The target was the thiol:disulfide interchange protein from Pectobacterium.

Target sequence: MIMNKLAGFFMVFYLSLFSFSSSGSGLVISGGVFQEVKNIEYKNESYLFYNFACGKCYRVHQEFVLNKYELDNIKIKPVDKSDSEISKNAAILFIMAESQGNDPYYLALKIFQIIHSPLPWEYEKYRKLSTLEGMTNFYIDLGMPIEKMSTYLSDAEKVLSKNNEFSKSLSVVGTPAAIVYNKWLTQGLPKEVGREAVFISSIKTALVKFKQ

Starting minibinder sequence: MSGMTPEEIIRKLKEEYKKPKKDISEREKLVAEVELARLWEEIEERGEADEEVVDRIIELAKRLGRGPPPDFEIPV

Computed backbone of the complex, before any changes:
Amino acid sequence: MIMNKLAGFFMVFYLSLFSFSSSGSGLVISGGVFQEVKNIEYKNESYLFYNFACGKCYRVHQEFVLNKYELDNIKIKPVDKSDSEISKNAAILFIMAESQGNDPYYLALKIFQIIHSPLPWEYEKYRKLSTLEGMTNFYIDLGMPIEKMSTYLSDAEKVLSKNNEFSKSLSVVGTPAAIVYNKWLTQGLPKEVGREAVFISSIKTALVKFKQ
Amino acid sequence: MSGMTPEEIIRKLKEEYKKPKKDISEREKLVAEVELARLWEEIEERGEADEEVVDRIIELAKRLGRGPPPDFEIPV
């Protein structure tokens, strides 16, 4: 009997210590948890890490569209899974098109929809994104000149490689993730009701709060 | 079932999609794209849709130019 009460008592203390350690490493801003990244310089630019194969990223982007959020100081940085041609080609297509002046909000939604919401008669479009030919067709459909595509492709592959390295250096283990002013990282959706909207509003609040 | 199945909706879309739609703004296209995606996802989860939802899907598909091609064969 005494052993059972002592075991329960130690379990409560142990759980409290774990909770304290977790709380001490992050800041809660409007329901989002932000961690300070050590040994990195503050910049007046913020980034949003998307994996186009990620359904949570798609839902967050739908919330951007539906709520008409304007995040003028946030740049989308696509990342990929190395074992998925669709994820890689989607990221490359986004980078090529954005560098040529396509609107990133519209562009990201179109690419997400090819992957996550093809209508039954559109399934071939999804599969074709896994090939260079299919990616070329999407490139042309977005109105970009084919004669310069090989240069933009080469540059986009370098940008994607740098995005992957950067996200890894920040210990980003999942998407969506965001880094505010190159200093304050949040990753994963909050546990709040309306978690996609909460993710977005937490970033907007952090942009005000963390401004130097 | 009291509503239409996905296969029945596709058949109705093939019949009605032939009419052209007027251009809409880029912002209206974005919102319509999200609405269409969510409606179709809901239909696939429920296995059916009522007339109001079917009419809305047909309208959105027409606005966006995302209807089935004439030669698309409906799955069994």

All structures and binding outcomes described here were predicted by a model, not measured.

## Round 1: Glu26 and Leu30

Glu26→Leu + Leu30→Met, both in the binder's second helix, was expected to enhance affinity over the starting design. Glu26 had only grazed the target's Tyr106, whereas leucine rested against both Tyr106 and Asp103. Met30 kept the old leucine's contacts with target Tyr106 and Leu109 and also reached Val65 and Tyr105.

The longer, flexible methionine probably covered this hydrophobic patch better, and removing a negative charge near Asp103 may also have helped. Both replacements were carried forward.

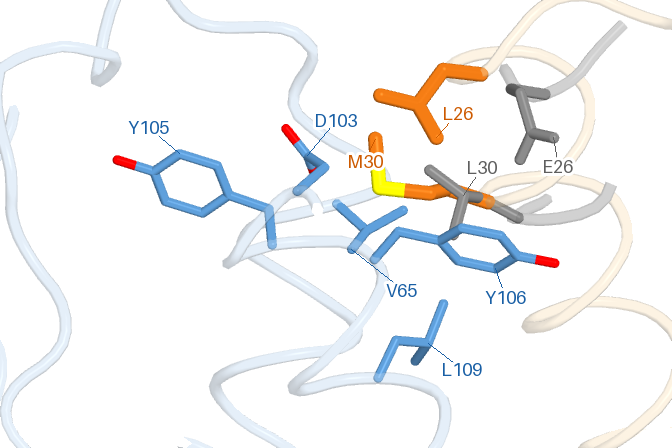
Leu30→Met and Glu26→Leu, with old side chains in gray, new ones in orange, and target Val65, Asp103, Tyr105, Tyr106 and Leu109 in blue. The close-ups each come from a single predicted structure, whose polar contacts are dashed; the discussion ignores those that don't recur across predictions.

## Round 2: Glu41 and Phe72

With Glu41→Met + Phe72→Asn, predicted binding was reduced, and neither was kept. In helix 2, Glu41 had formed a salt bridge with target Arg59 and hydrogen bonds with Tyr58 and Ser117. Methionine, lacking the carboxylate, merely touched Ser117. In the binder's C-terminal loop, Phe72 had lain against target Pro120, Trp121 and Glu124, while the small, polar asparagine found no lasting partner. Either loss could explain the result.

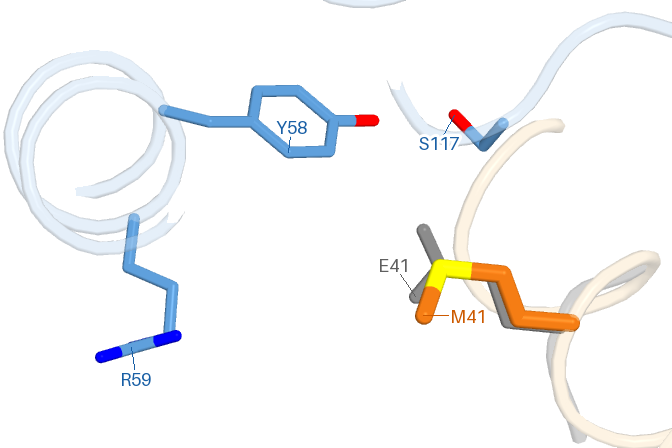
Glu41→Met beside target Tyr58, Arg59 and Ser117.

## Round 3: Lys22 and Ile24

Lys22→Val + Ile24→Leu left predicted binding essentially unchanged. Neither loop position engaged the target consistently before or after, which probably explains the indifference. Elsewhere, binder Arg38 gained a hydrogen bond to target Gln62 but also came near the like-charged Arg59. The round 1 design remained the best so far.

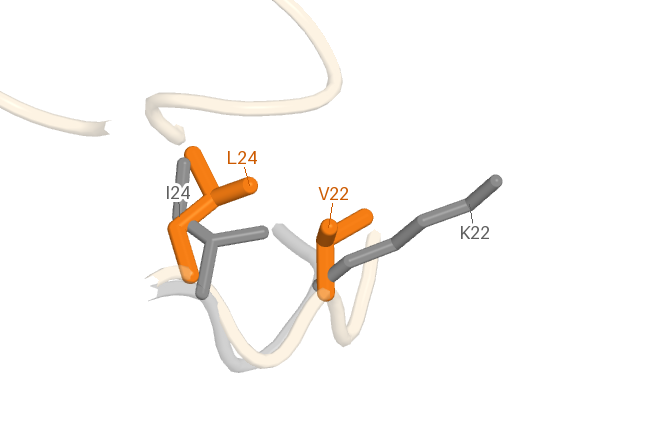
Lys22→Val and Ile24→Leu, with no target residue near enough to be drawn.

## Round 4: Ile10 and Pro68

Ile10→Lys + Pro68→Thr was predicted to destabilize the complex severely and was dropped. From helix 1, Ile10 had touched the target's Pro120 and Trp121, but lysine retained only Pro120. In the binder's loop, Pro68 had also leaned on Trp121, and threonine let go of it. Binder Glu41 additionally lost its links to target Arg59 and Ser117. Taking two nonpolar partners away from one large aromatic ring was a likely source of the damage.

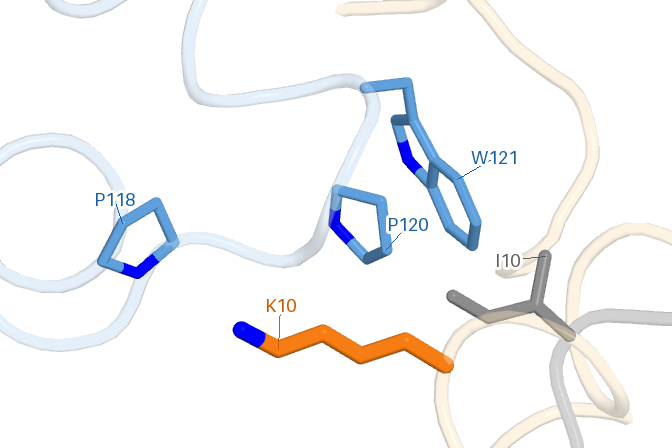
Ile10→Lys with target Pro118, Pro120 and Trp121.

## Round 5: Leu36 and Ile43

Leu36→Phe + Ile43→Val, both in helix 2, was superior by the score. Leu36 had made no persistent contact, but the larger phenylalanine reached the target's Leu119. Position 43 stayed out of the interface. Binder Ile10 now met Leu119 too, and binder Glu33 exchanged its contacts with target Tyr106 for a salt bridge to Lys110. Binder Arg38 gained a hydrogen bond to target Gln62, while binder Glu41 lost one to target Ser117.

Better burial of Leu119 is a plausible explanation, although Phe36 was not tested alone. Both replacements joined the best design so far.

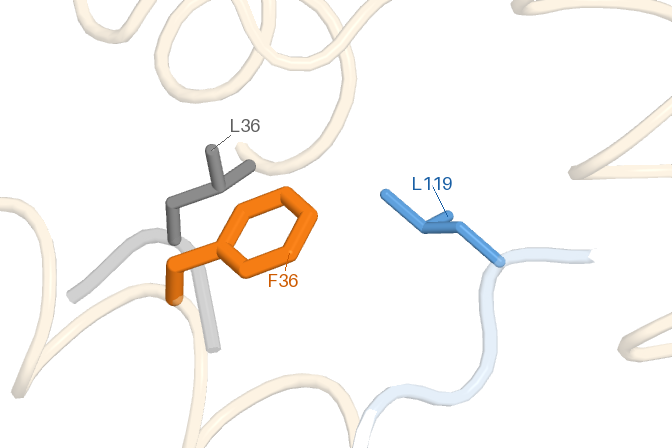
Leu36→Phe next to target Leu119.

## Round 6: Ile24 and Ala37

Ile24→Leu + Ala37→His was expected to hurt, and the pair was set aside. Position 24 again had no regular partner. In helix 2, Ala37 had only brushed target Tyr58 and Gln62, whereas histidine hydrogen-bonded to Tyr58 and pressed against it and Pro118. Binder Trp40 gained a hydrogen bond to the target's Pro118 backbone and a contact with Pro120, while binder Ile10 lost target Leu119. These changes, mostly gains, do not readily explain the decline.

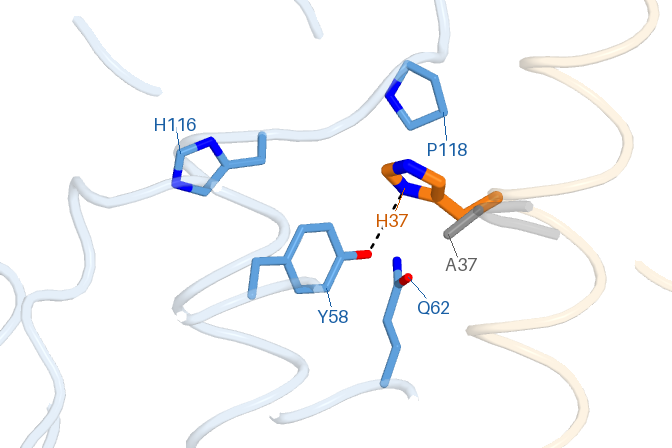
Ala37→His among target Tyr58, Gln62, His116 and Pro118.

## Round 7: Glu33 and Phe36

Predicted binding was sharply reduced by Glu33→Lys + Phe36→Tyr, so both were discarded. The variant could not be placed reliably on the target, leaving only the old contacts to reason from. Glu33 had paired with target Lys110, hydrogen-bonded to Gln113 and touched Leu109. A lysine there would presumably repel Lys110, while tyrosine at binder position 36 would bring a hydroxyl near the target's nonpolar Leu119.

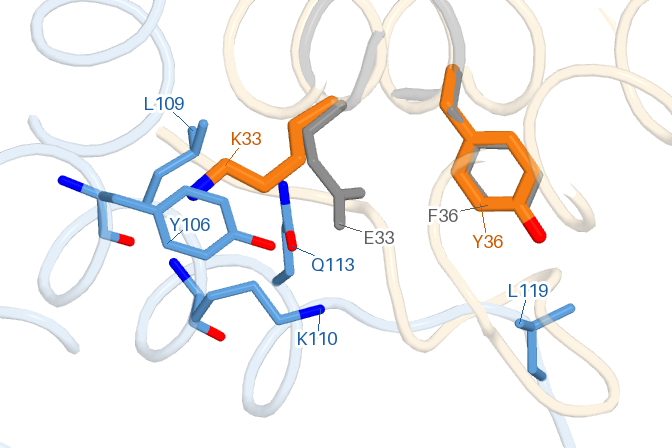
Glu33→Lys and Phe36→Tyr laid onto the earlier design's pose, with target Tyr106, Leu109, Lys110, Gln113 and Leu119.

## Round 8: Pro68 and Pro69

Pro68→Tyr + Pro69→Met was expected to reduce affinity and was not adopted. Both prolines had sat against target Trp121. Despite their size, tyrosine only skimmed that ring and methionine made no stable contact. Binder Lys14 picked up Trp121, but binder Ile10, Glu33 and Arg38 each lost an interaction. Proline restricts the backbone as well as offering a nonpolar face, so the original pair may have held the loop in a suitable shape.

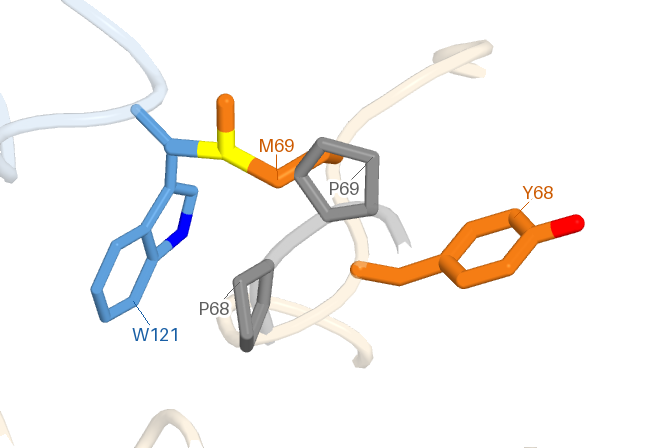
Pro68→Tyr and Pro69→Met near target Trp121, with the old binder laid onto the new pose.

## Round 9: Glu33 and Glu44

Glu33→Asp + Glu44→Asp was inferior by the score, and the glutamates stayed. Asp33 still touched target Leu109 and hydrogen-bonded to Gln113, but the Lys110 salt bridge was gone. Asp44 lost the glutamate's faint contact with target Pro118, and binder Ile10 came away from target Leu119 and Pro120, although a few new contacts appeared along helix 2. Aspartate keeps the charge but is shorter and less favorable in a helix, and either property could have mattered.

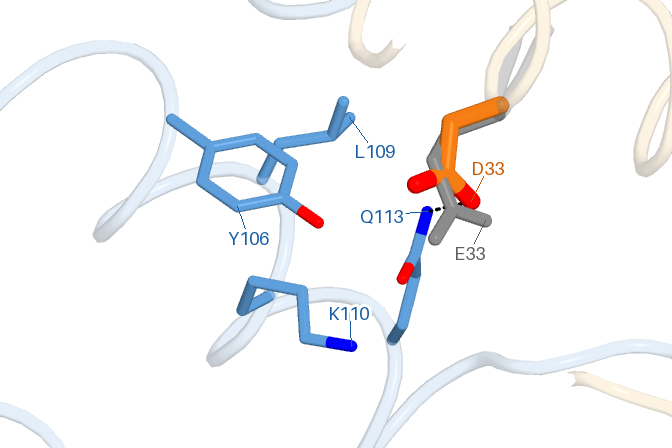
Glu33→Asp with target Tyr106, Leu109, Lys110 and Gln113.

## Round 10: Ile10 and Pro69

For Ile10→Lys + Pro69→Val, the prediction was a much less stable complex. Ile10 had spanned target Leu119, Pro120 and Trp121. Lysine kept only Pro120 of these, adding a hydrogen bond to the Pro118 backbone. Valine did not maintain Pro69's contact with Trp121, and binder Phe72 also left Pro120 and Trp121. As in round 4, the nonpolar cluster around this target segment thinned, and the new polar bond apparently could not compensate. Neither replacement was retained.

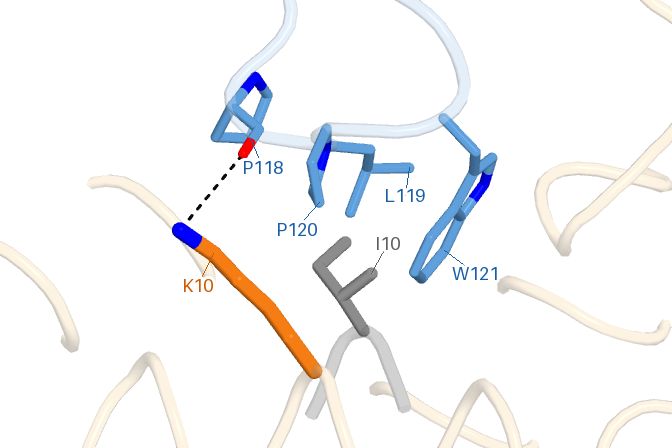
Ile10→Lys beside target Pro118, Leu119, Pro120 and Trp121.

## Round 11: Val34 and Arg66

Val34→Phe + Arg66→Pro was expected to hurt badly and was rejected. No dependable bound arrangement emerged. In helix 2, Val34 had nestled among target Gln62, Val65, Leu66 and Leu109, where a phenyl ring may not fit. In the loop, Arg66 had touched target Leu119, formed a salt bridge with Glu122 and made a backbone hydrogen bond to Trp121. Proline has neither a charge nor a backbone NH, so both replacements were plausible culprits.

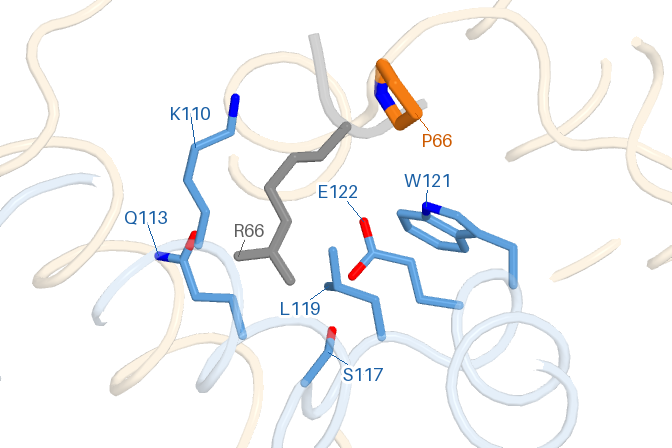
Arg66→Pro with target Lys110, Gln113, Ser117, Leu119, Trp121 and Glu122.

## Round 12: Glu33 and Pro68

Glu33→Asp + Pro68→Leu greatly reduced predicted binding and went no further. The binder shifted on the target. This time Asp33 kept the salt bridge to target Lys110 and hydrogen-bonded to Tyr106 and Gln113, so aspartate was not simply too short to reach. However, Leu68 hardly met target Trp121, and binder Ile10, Leu13 and Met30 lost target Leu119, Trp121 and Leu109, respectively. The shift seems to have cost more in nonpolar fit than it returned in new contacts.

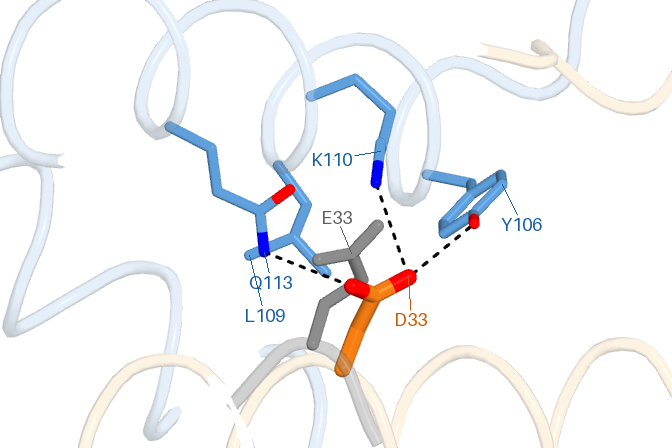
Glu33→Asp near target Tyr106, Leu109, Lys110 and Gln113.

## Round 13: Leu26 and Glu44

Leu26→Tyr + Glu44→Tyr scored as inferior to the best design so far, still that of round 5. Tyr26 preserved the contacts with target Asp103 and Tyr106 and added a hydrogen bond to Asp103. Tyr44 settled against target Pro118, which glutamate had scarcely reached, and bonded to its backbone. Binder Ile10 lost target Leu119, but otherwise the contacts offered no explanation. Both tyrosines were dropped.

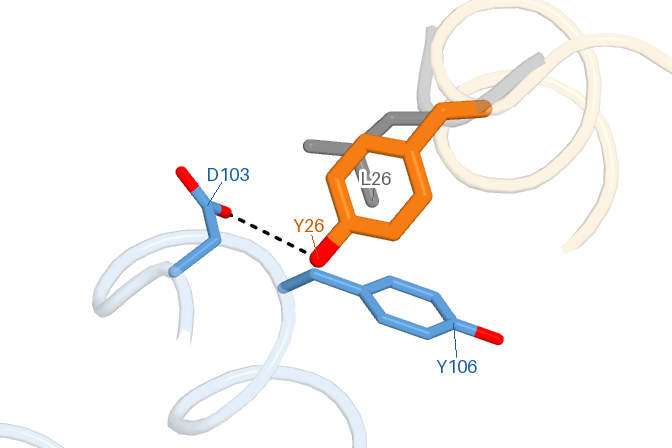
Leu26→Tyr beside target Asp103 and Tyr106.

## Round 14: Lys29 and Arg66

Lys29→Gly + Arg66→Lys was predicted to destabilize the complex and was not carried forward. Glycine removed a side chain that had lain along target Tyr106, and it may have loosened helix 2, where binder Leu26 lost target Asp103. Lys66 retained the contact with target Leu119 and the backbone bond to Trp121, but not the Glu122 salt bridge. It also no longer sat near target Lys110, though any relief from repulsion was evidently insufficient.

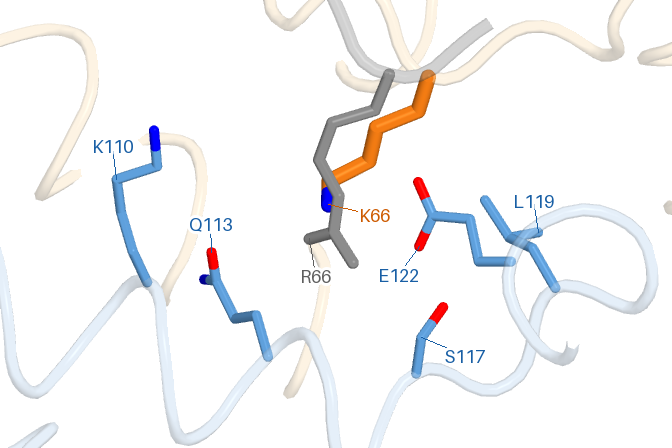
Arg66→Lys with target Lys110, Gln113, Ser117, Leu119 and Glu122.

## Round 15: Phe36 and Arg66

Lower affinity was expected from Phe36→Leu + Arg66→Pro, and neither was kept. Leucine made only glancing contact with target Leu119. Proline gave up arginine's interactions with target Leu119 and Glu122, and a light touch replaced the backbone bond to Trp121. Binder Ile10 also left Leu119, while binder Glu33 traded target Gln113 for Tyr106. Uncovering Leu119 probably contributed. Since this Pro66 variant could still be placed, Phe34 likely played a part in the larger setback of round 11.

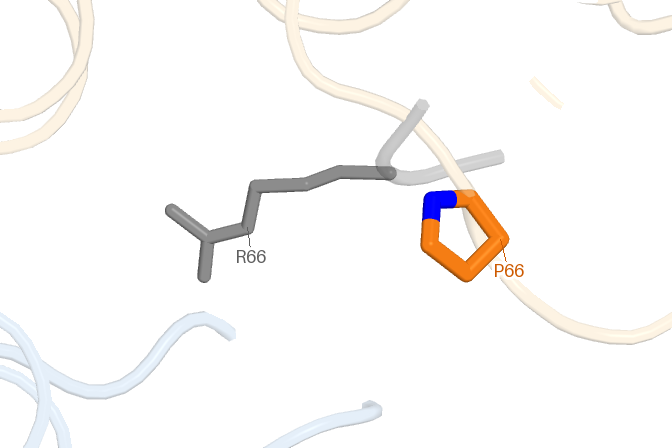
Arg66→Pro with the old binder laid onto the new pose and no target residue close enough to be drawn.

## Round 16: Met30 and Pro68

Met30→Val + Pro68→Val was far inferior by the score and was discarded. The short, branched Val30 still met target Val65 and Tyr106 but no longer reached Tyr105 or Leu109, consistent with this patch favoring a longer side chain. Val68 stayed on target Trp121, yet binder Leu13 lost that ring and binder Ile10 lost target Leu119. Any cost of replacing Pro68 may therefore involve loop shape as well as direct contact.

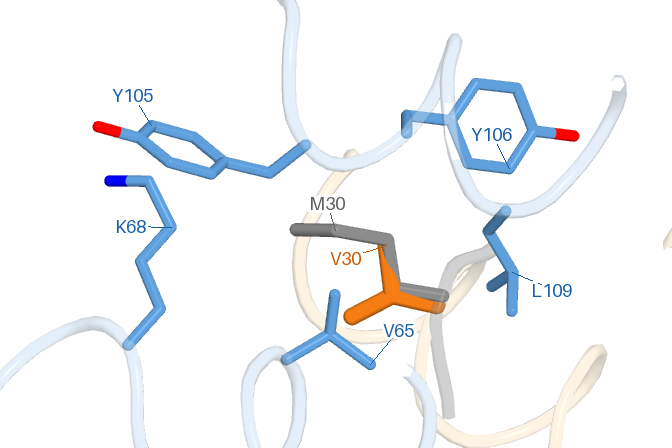
Met30→Val among target Val65, Lys68, Tyr105, Tyr106 and Leu109.

## Round 17: Lys19 and Ala37

Lys19→Pro + Ala37→His improved predicted binding, and both were kept. His37 rested against target Tyr58, which alanine had only brushed, while loop position 19 stayed clear of the interface.

The same histidine had accompanied a decline in round 6, where it also hydrogen-bonded to Tyr58 and touched target Pro118, so it cannot simply take the credit. Pro19 may have stiffened the binder's loop or let the histidine sit differently, but the contacts do not settle this.

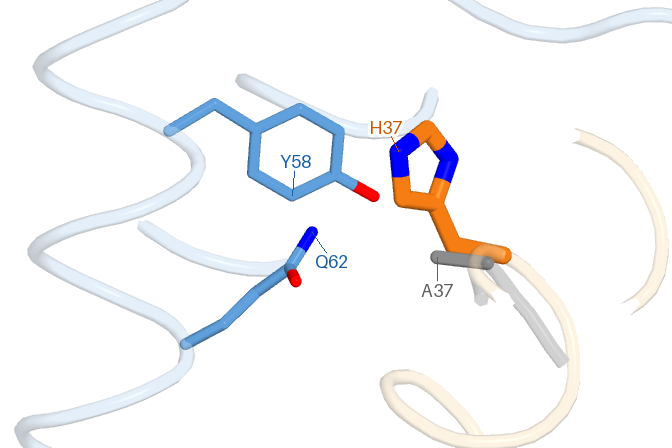
Ala37→His beside target Tyr58 and Gln62.

## The final design and what the predictions favor

The round 17 design was the best overall, with predicted binding much improved over the start. It carried Lys19→Pro + Glu26→Leu + Leu30→Met + Leu36→Phe + Ala37→His + Ile43→Val.

Final sequence: MSGMTPEEIIRKLKEEYKPPKKDISLREKMVAEVEFHRLWEEVEERGEADEEVVDRIIELAKRLGRGPPPDFEIPV

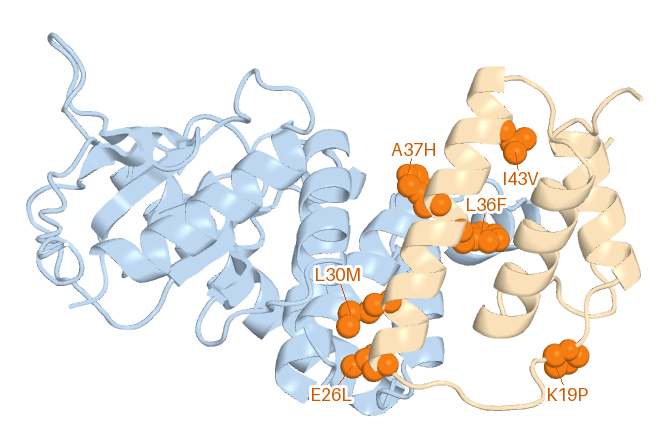
The whole final complex, with the target in pale blue, the binder in pale orange and side chains that differ from the start as orange spheres.

Because replacements always came in pairs, preferences at single positions are inferences. The predictions favor nonpolar cover over two target regions. The Leu119, Pro120 and Trp121 segment was enclosed by the binder's aliphatic Ile10 and Leu13, aromatic Phe36 and Phe72, and rigid Pro68 and Pro69. The helical patch around target Val65, Tyr106 and Leu109 suited leucine at binder position 26, a long, flexible methionine at 30 and a compact valine at 34.

Around these regions, the predictions favor matched charges: binder Glu33, Arg38, Glu41 and Arg66 opposite target Lys110, Glu63, Arg59 and Glu122, respectively. The best design also kept backbone hydrogen bonds from binder Arg66 and Gly67 to target Trp121. Histidine at binder position 37 was favored only in the variant that included Pro19.

On the binder, the predictions argue against lysine at 10, a shortened or reversed charge at 33, valine at 30, a bulky ring at 34, and replacing Arg66 or either proline at 68 and 69. Extra hydrogen bonds were a poor guide, since several variants gained them while losing nonpolar contact with target Leu119 or Trp121 and were predicted to bind less well.